Mutating a minibinder against a DUF4468 domain-containing protein

The target is a DUF4468 domain-containing protein from Bacteroidota.

Target sequence: MKKYIQALLFCSLMVFASDCFSQTTTATAEDVPKKKNETKITEVITTDSLSASELLQRAVNWVKKESTIYGKSSGVTTGSKAECTAIFPVKPKELNPEVDYTGKISMHIAIECKDNRFKYTISQIKHISTSGKTSAGSIDNKVPDCGSMIMGDLVWKKLKGEALRGAGKVVEDLKEGMKKDSKDVEKEEW

Starting binder sequence: GRQYVEITQRASLEAALSAIHIARDSLDDPSIDVEIDEDGRVTMRVESEDIDEEFVERLRAALAAN

Predicted starting complex, target first:
């Protein structure tokens, strides 16, 4: 059994190893440790000649800086890591005028810094309604927390799409913020 | 049982987010992990019960979109 699994993975790599455009590996869950049902996005970004401490200060400055499109919760900084929660207002009235899903989409952002590189992780993406009665909860939920009778599949699908587009905006902003010298941001604070 | 698929290819962040959306919409109770390396290659790892070849092809198509 282990021999056949290794042979399948080896053959798959040999078939796809000659091309940098795509590689696909499939295995049964019995050979993979069980994971929580979750959505997680991670990227390592290389920088030119920037120390871990400078990158961390840029991350801290970015975490503290307000965006015009979304809010950020108070960040936490520990060692080489900065964290915050991004909060997007949402008003999906047009999908079901009889039910008010107005609220926020939140997501957790963690930024880890090393010499000449940083890594972000986005996780815990969820919808929380202002009313508290129409919250979908985590995008990892197949059935929204408020129930499928209150939030139909089309609304839930749209909210998940909006949440993921929000994640994209956060990544764009973070990458741009990490290019800004830590001293320049201090000048903006007056 | 639950199956695992790992797809590695060049893709934009927007394409990766679109692929996540497809997976969350199409699968029952999936676990999704997306890693983007310094060379612009996306590794998308999906664990779920309902993975078939058609779904994998949809993910590859979504990742290939600009």

All structures and binding effects here are computed predictions, not experimental measurements.

1. Problem: What do H21D and D25E do in the binder's first helix?

Solution: Predicted binding is reduced. In the starting design, H21 lies against target K160, G161 and L164 and hydrogen-bonds to the K157 backbone, while D25 forms a salt bridge with K157. The variant cannot be placed reliably, so its contacts are unknown.

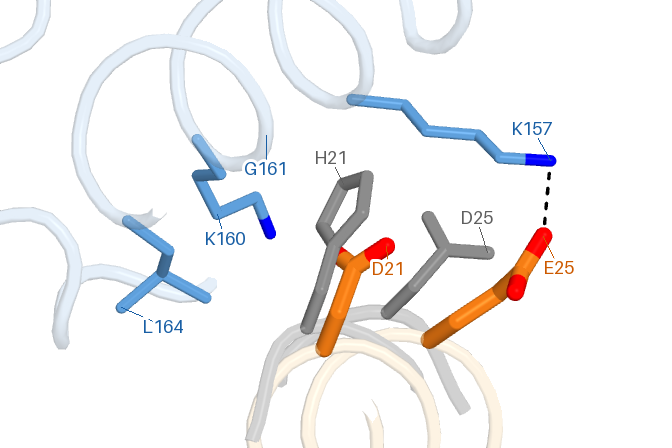
H21D and D25E near target K157, K160, G161 and L164, with old side chains gray, new ones orange and target residues blue. Dashes in these pictures mark polar contacts in a single prediction; the description keeps to bonds found in a majority of the models.

2. Problem: How does the binder fare with R2K in its first strand and L17Y in its first helix?

Solution: It comes out far behind in the prediction, with no dependable pose. Binder R2 pairs with target A29 through its backbone, which lysine could also do. Binder L17 rests on target L164, where a bulkier tyrosine may not fit.

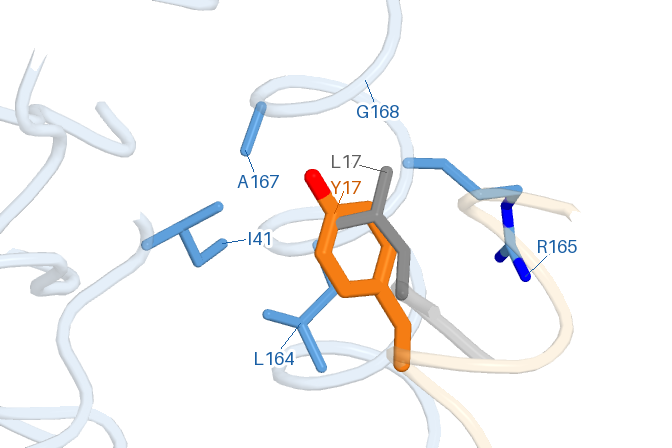
L17Y beside target I41, L164, R165, A167 and G168.

3. Problem: What follows from Y4V in the first strand and D25N in the first helix?

Solution: The modelled interface improves greatly, and this variant becomes the running best. Valine, which suits strands, keeps the backbone hydrogen bond to target A27. Asparagine gives up the salt bridge to target K157 but still touches it, and hydrogen-bonds to K160. Binder V34 also gains contact with target I41. Either mutation could be responsible.

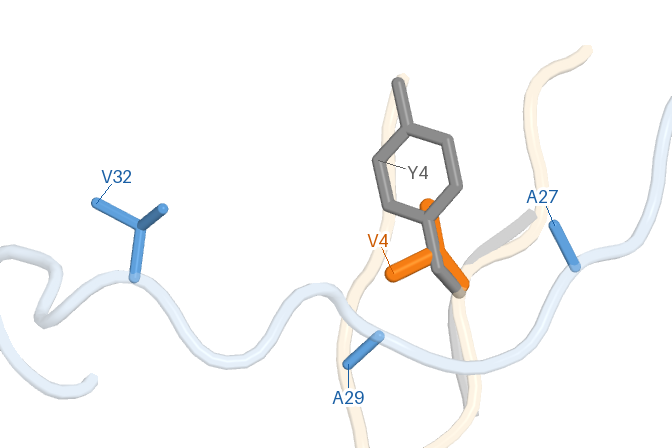
Y4V with target A27, A29 and V32.

4. Problem: What if the first helix carries L17Y and H21Q?

Solution: The pair is expected to hurt badly, and no reliable complex emerges. Both original residues touch target L164, and H21 hydrogen-bonds to the target backbone at K157 and G161. Glutamine can donate hydrogen bonds but lacks the flat ring, which may matter here.

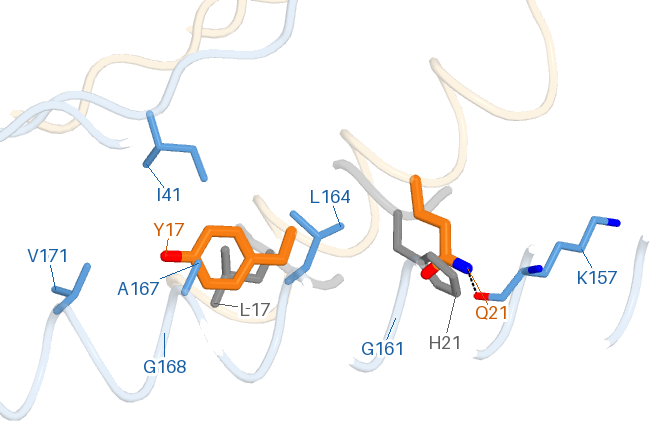
H21Q and L17Y among target I41, K157, G161, L164, A167, G168 and V171.

5. Problem: How does H21D perform alongside E47V in the third strand?

Solution: This variant is a poorer predicted binder. Aspartate retains only the contact with target L164, losing histidine's hydrogen bonds and wider packing. Binder E47 merely grazes target A29 and valine has no lasting contact, so position 21 is the likelier cause.

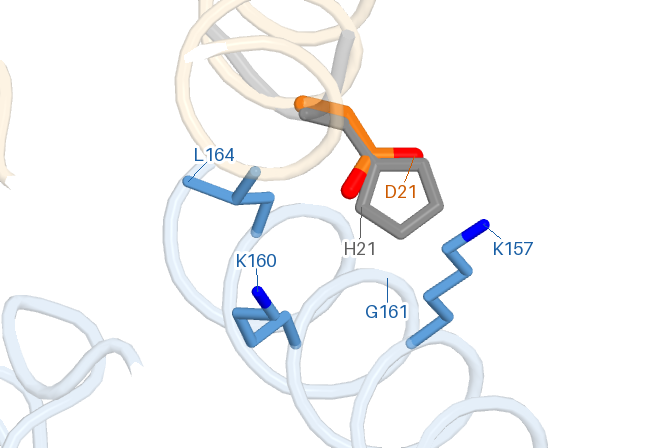
H21D facing target K157, K160, G161 and L164.

6. Problem: What is the effect of L17A in the first helix and R60Y in the second?

Solution: The modelled interface deteriorates and the binder shifts. A17 touches target K160 and L164, while binder L13 moves from target V171 to L164 and binder I20 leaves target I41. Y60 loses arginine's faint contact with target S22 and T24. Leucine's bulk may help hold the helix in position.

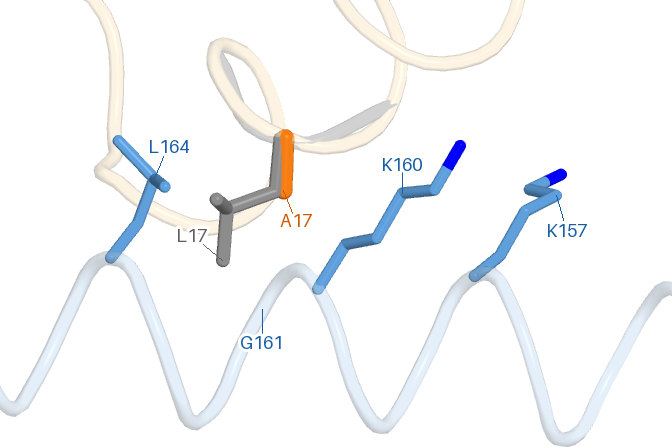
L17A with target K157, K160, G161 and L164, the old binder laid onto the new pose.

7. Problem: Where do L17Q in the first helix and S31N in the second strand leave the design?

Solution: Predicted binding falls sharply, and the pose is uncertain. Binder S31 only brushes target K35, N37 and E38. The more plausible cause is a polar amide replacing the leucine that meets hydrophobic target L164.

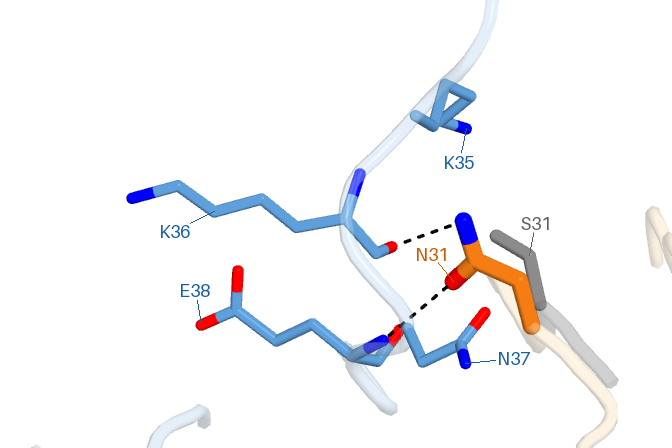
S31N near target K35, K36, N37 and E38.

8. Problem: What happens with E38P, in the loop after the second strand, plus E47V?

Solution: The variant comes out ahead in the prediction and is the new running best. Glutamate at binder position 38 touches target T46, whereas proline touches both V44 and T46. Its nonpolar ring may suit that surface and stiffen the loop. V47 has no persistent target contact, though it could contribute indirectly.

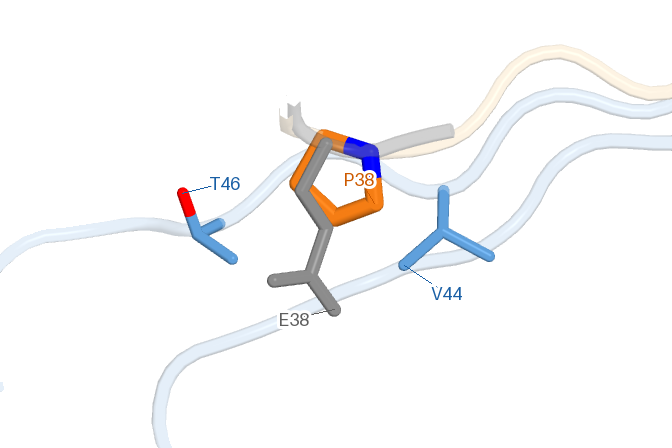
E38P beside target V44 and T46.

9. Problem: How do L17E and D28K, in the loop after the first helix, affect the design?

Solution: It becomes a much poorer predicted binder, without a trustworthy pose. Burying glutamate's charge against target L164 would be costly. Binder D28 lies just within reach of target K142, which could repel a lysine.

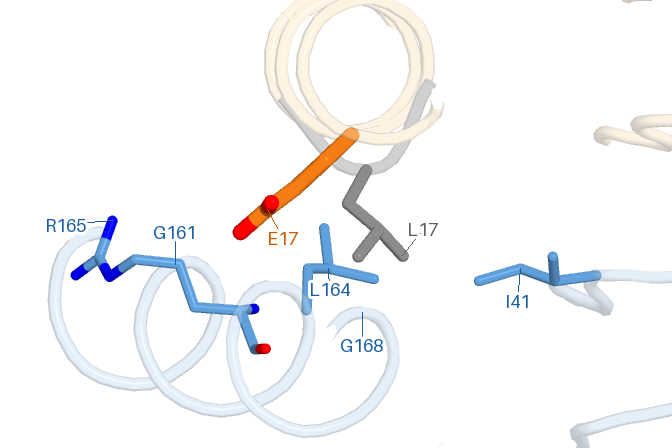
L17E with target I41, G161, L164, R165 and G168.

10. Problem: What comes of combining H21Q with I36H in the second strand?

Solution: Predicted binding is greatly reduced, and the binder's placement is unresolved. Besides replacing H21 at the target helix, the variant removes I36, which pairs with the backbone of target T42 and V44 and lies against E43. Histidine favors strands less than isoleucine and may weaken that pairing.

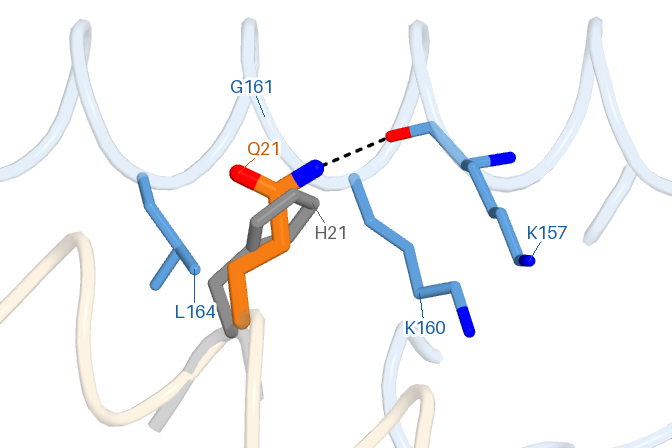
H21Q near target K157, K160, G161 and L164.

11. Problem: What do H21F and N25D do to the first helix's binding?

Solution: They are expected to hurt severely, and no convincing pose forms. Phenylalanine keeps a ring but cannot make histidine's hydrogen bonds to target K157 and G161, suggesting that a ring alone is insufficient. N25D also undoes an earlier mutation beside target K157 and K160, so the effects cannot be separated.

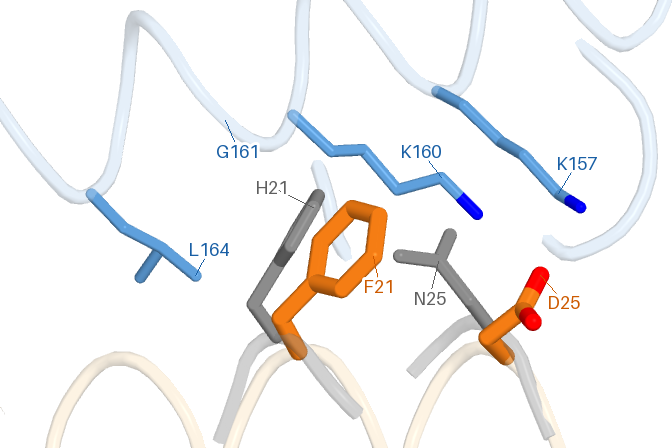
H21F and N25D with target K157, K160, G161 and L164.

12. Problem: How does the binder respond to V4Y in the first strand and I32T in the second?

Solution: The modelled interface deteriorates markedly. Y4 keeps valine's contacts with target A27 and V32 and adds packing on A27, so its contacts do not explain the drop. T32 hydrogen-bonds to target T39 and still pairs with K40, but loses isoleucine's backbone bond to target E38, possibly fraying the strand.

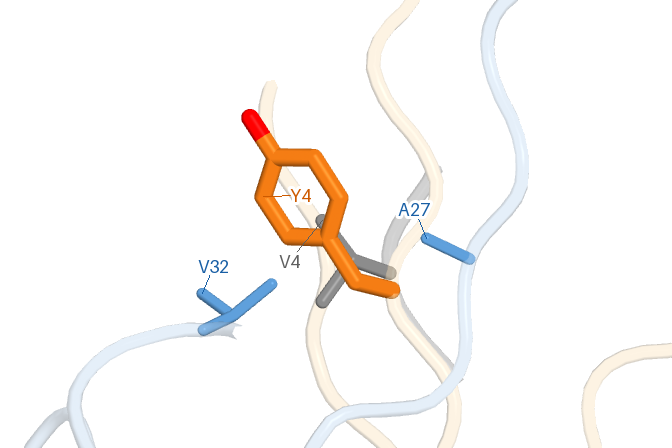
V4Y beside target A27 and V32.

13. Problem: What results from T8R in the first strand together with H21D?

Solution: This variant lands far behind in the prediction. R8 preserves threonine's backbone bond to target Q23. D21 again touches only target L164, which points to histidine's lost contacts, although arginine may add a cost.

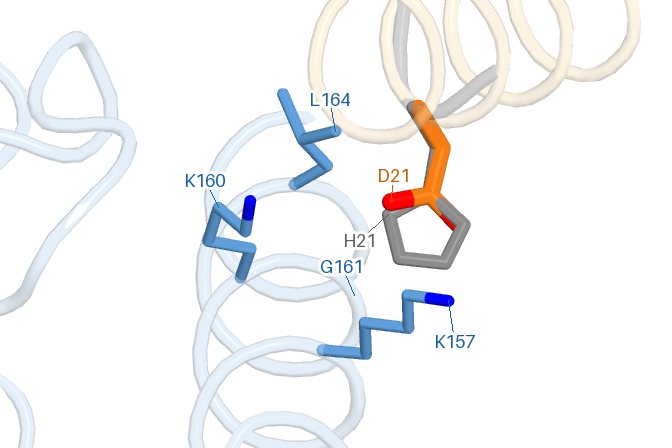
H21D against target K157, K160, G161 and L164.

14. Problem: What if the binder takes aromatic residues through V4F and N25W?

Solution: Predicted binding is reduced. F4 still pairs with target A27 but loses valine's contact with V32. W25 lies on target D153 and K157 and bonds through its backbone to K142, while asparagine's hydrogen bond to K160 disappears. The larger side chains apparently do not repay what is lost.

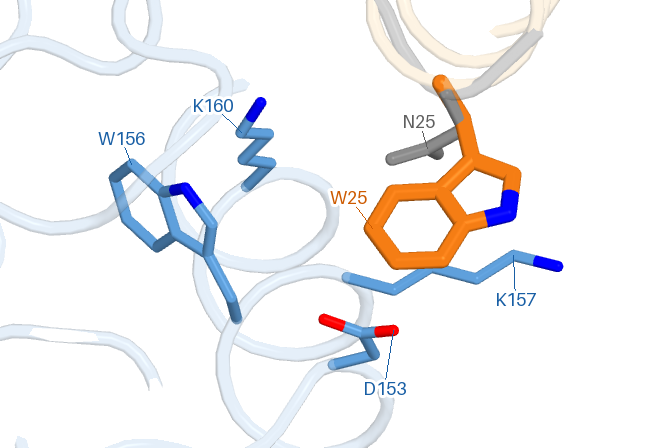
N25W with target D153, W156, K157 and K160.

15. Problem: How do E6R in the first strand and I36Y in the second fare?

Solution: They make a far poorer predicted binder. R6 keeps the backbone bond to target T25. Y36 retains target T42 and E43 but loses its backbone bond to V44, and binder P38 also leaves V44. This end of the second strand seems to loosen.

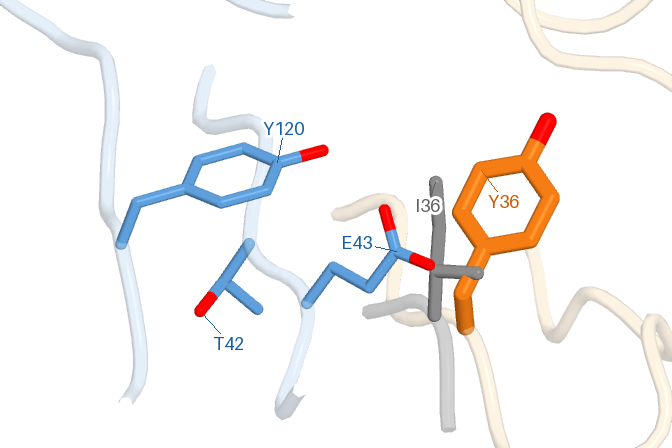
I36Y near target T42, E43 and Y120.

16. Problem: What is the effect of V4R with I20T in the first helix?

Solution: Predicted binding is essentially unchanged, and the running best stays. R4 gives up target A27 and V32 and only skims T26 and P33. T20 keeps target L164 but loses T39 and I41. The contacts do not explain why these losses are tolerated.

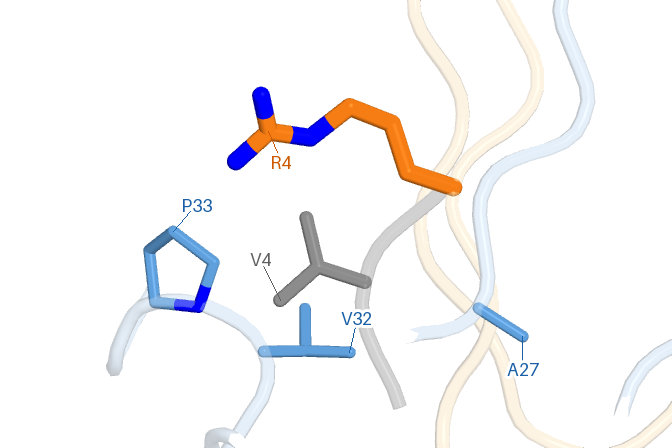
V4R with target A27, V32 and P33.

17. Problem: What do the strand mutations R2A and I36D bring?

Solution: The variant falls well behind in the prediction and has no reliable pose. Alanine removes the long side chain touching target A29 and K34. Aspartate is a poor strand former and could be repelled by target E43, which isoleucine contacts.

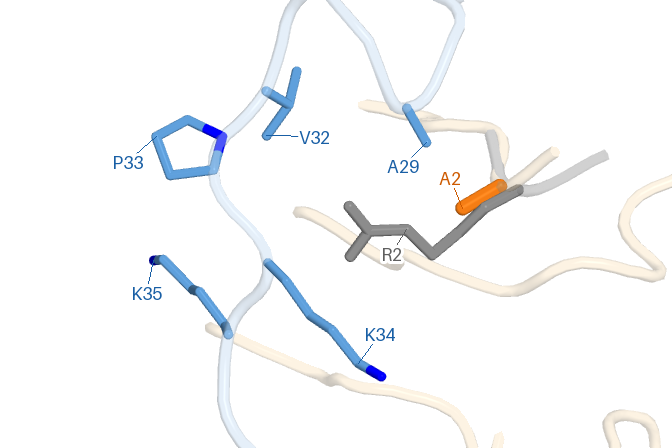
R2A near target A29, V32, P33, K34 and K35, the variant laid onto the earlier design's pose.

18. Problem: How does the design respond to V4I with R24N in the first helix?

Solution: Predicted binding is improved, and both mutations are kept. I4 retains target A27 and V32 and also reaches A29. N24 loses arginine's salt bridge with target D140 and its hydrogen bonds to the I139 and D140 backbone, but keeps the bonds to T39 and K160 and nestles against I139. Closer packing at either position may explain the gain.

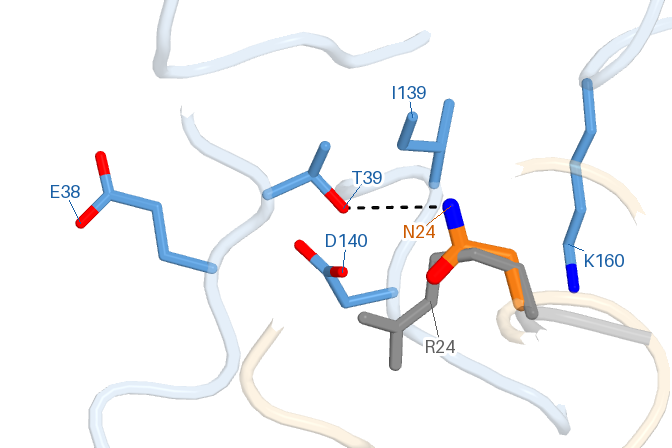
R24N with target E38, T39, I139, D140 and K160.

This variant is the overall best. It carries Y4I, R24N, D25N, E38P and E47V, and is a far better predicted binder than the start, with a confidently modelled interface.

Final binder sequence: GRQIVEITQRASLEAALSAIHIANNSLDDPSIDVEIDPDGRVTMRVVSEDIDEEFVERLRAALAAN

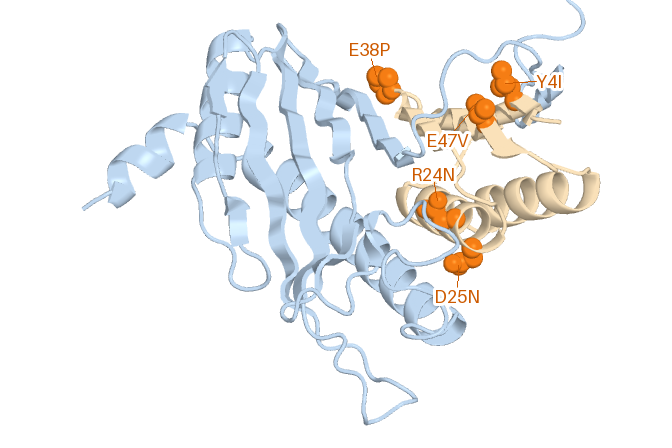
The final complex, with the target pale blue, the binder pale orange and side chains that differ from the start as orange spheres.

What does this target want from a binder? The predictions favor two paired strands with a helix packed alongside. Binder positions 2 to 8 pair with target Q23 to A29, and positions 32 to 36 with target E38 to V44. Branched hydrophobic residues appear to suit these strands: isoleucine or valine at 4, and isoleucine at 32 and 36. Proline at 38 fits against target V44 and T46.

On the binder's helix, the predictions favor leucine at 17 against target L164, and histidine at 21 for both packing and hydrogen bonds to the target backbone. L13 and I20 extend the hydrophobic face. Asparagines at 24 and 25 serve without the original salt bridges.

The predictions argue against aromatics at 4, against tyrosine, alanine, glutamine or glutamate at 17, against aspartate, glutamine or phenylalanine at 21, and against histidine, tyrosine or aspartate at 36. Because every mutation is tested with a partner, these preferences are inferences, best supported at positions 17, 21 and 36.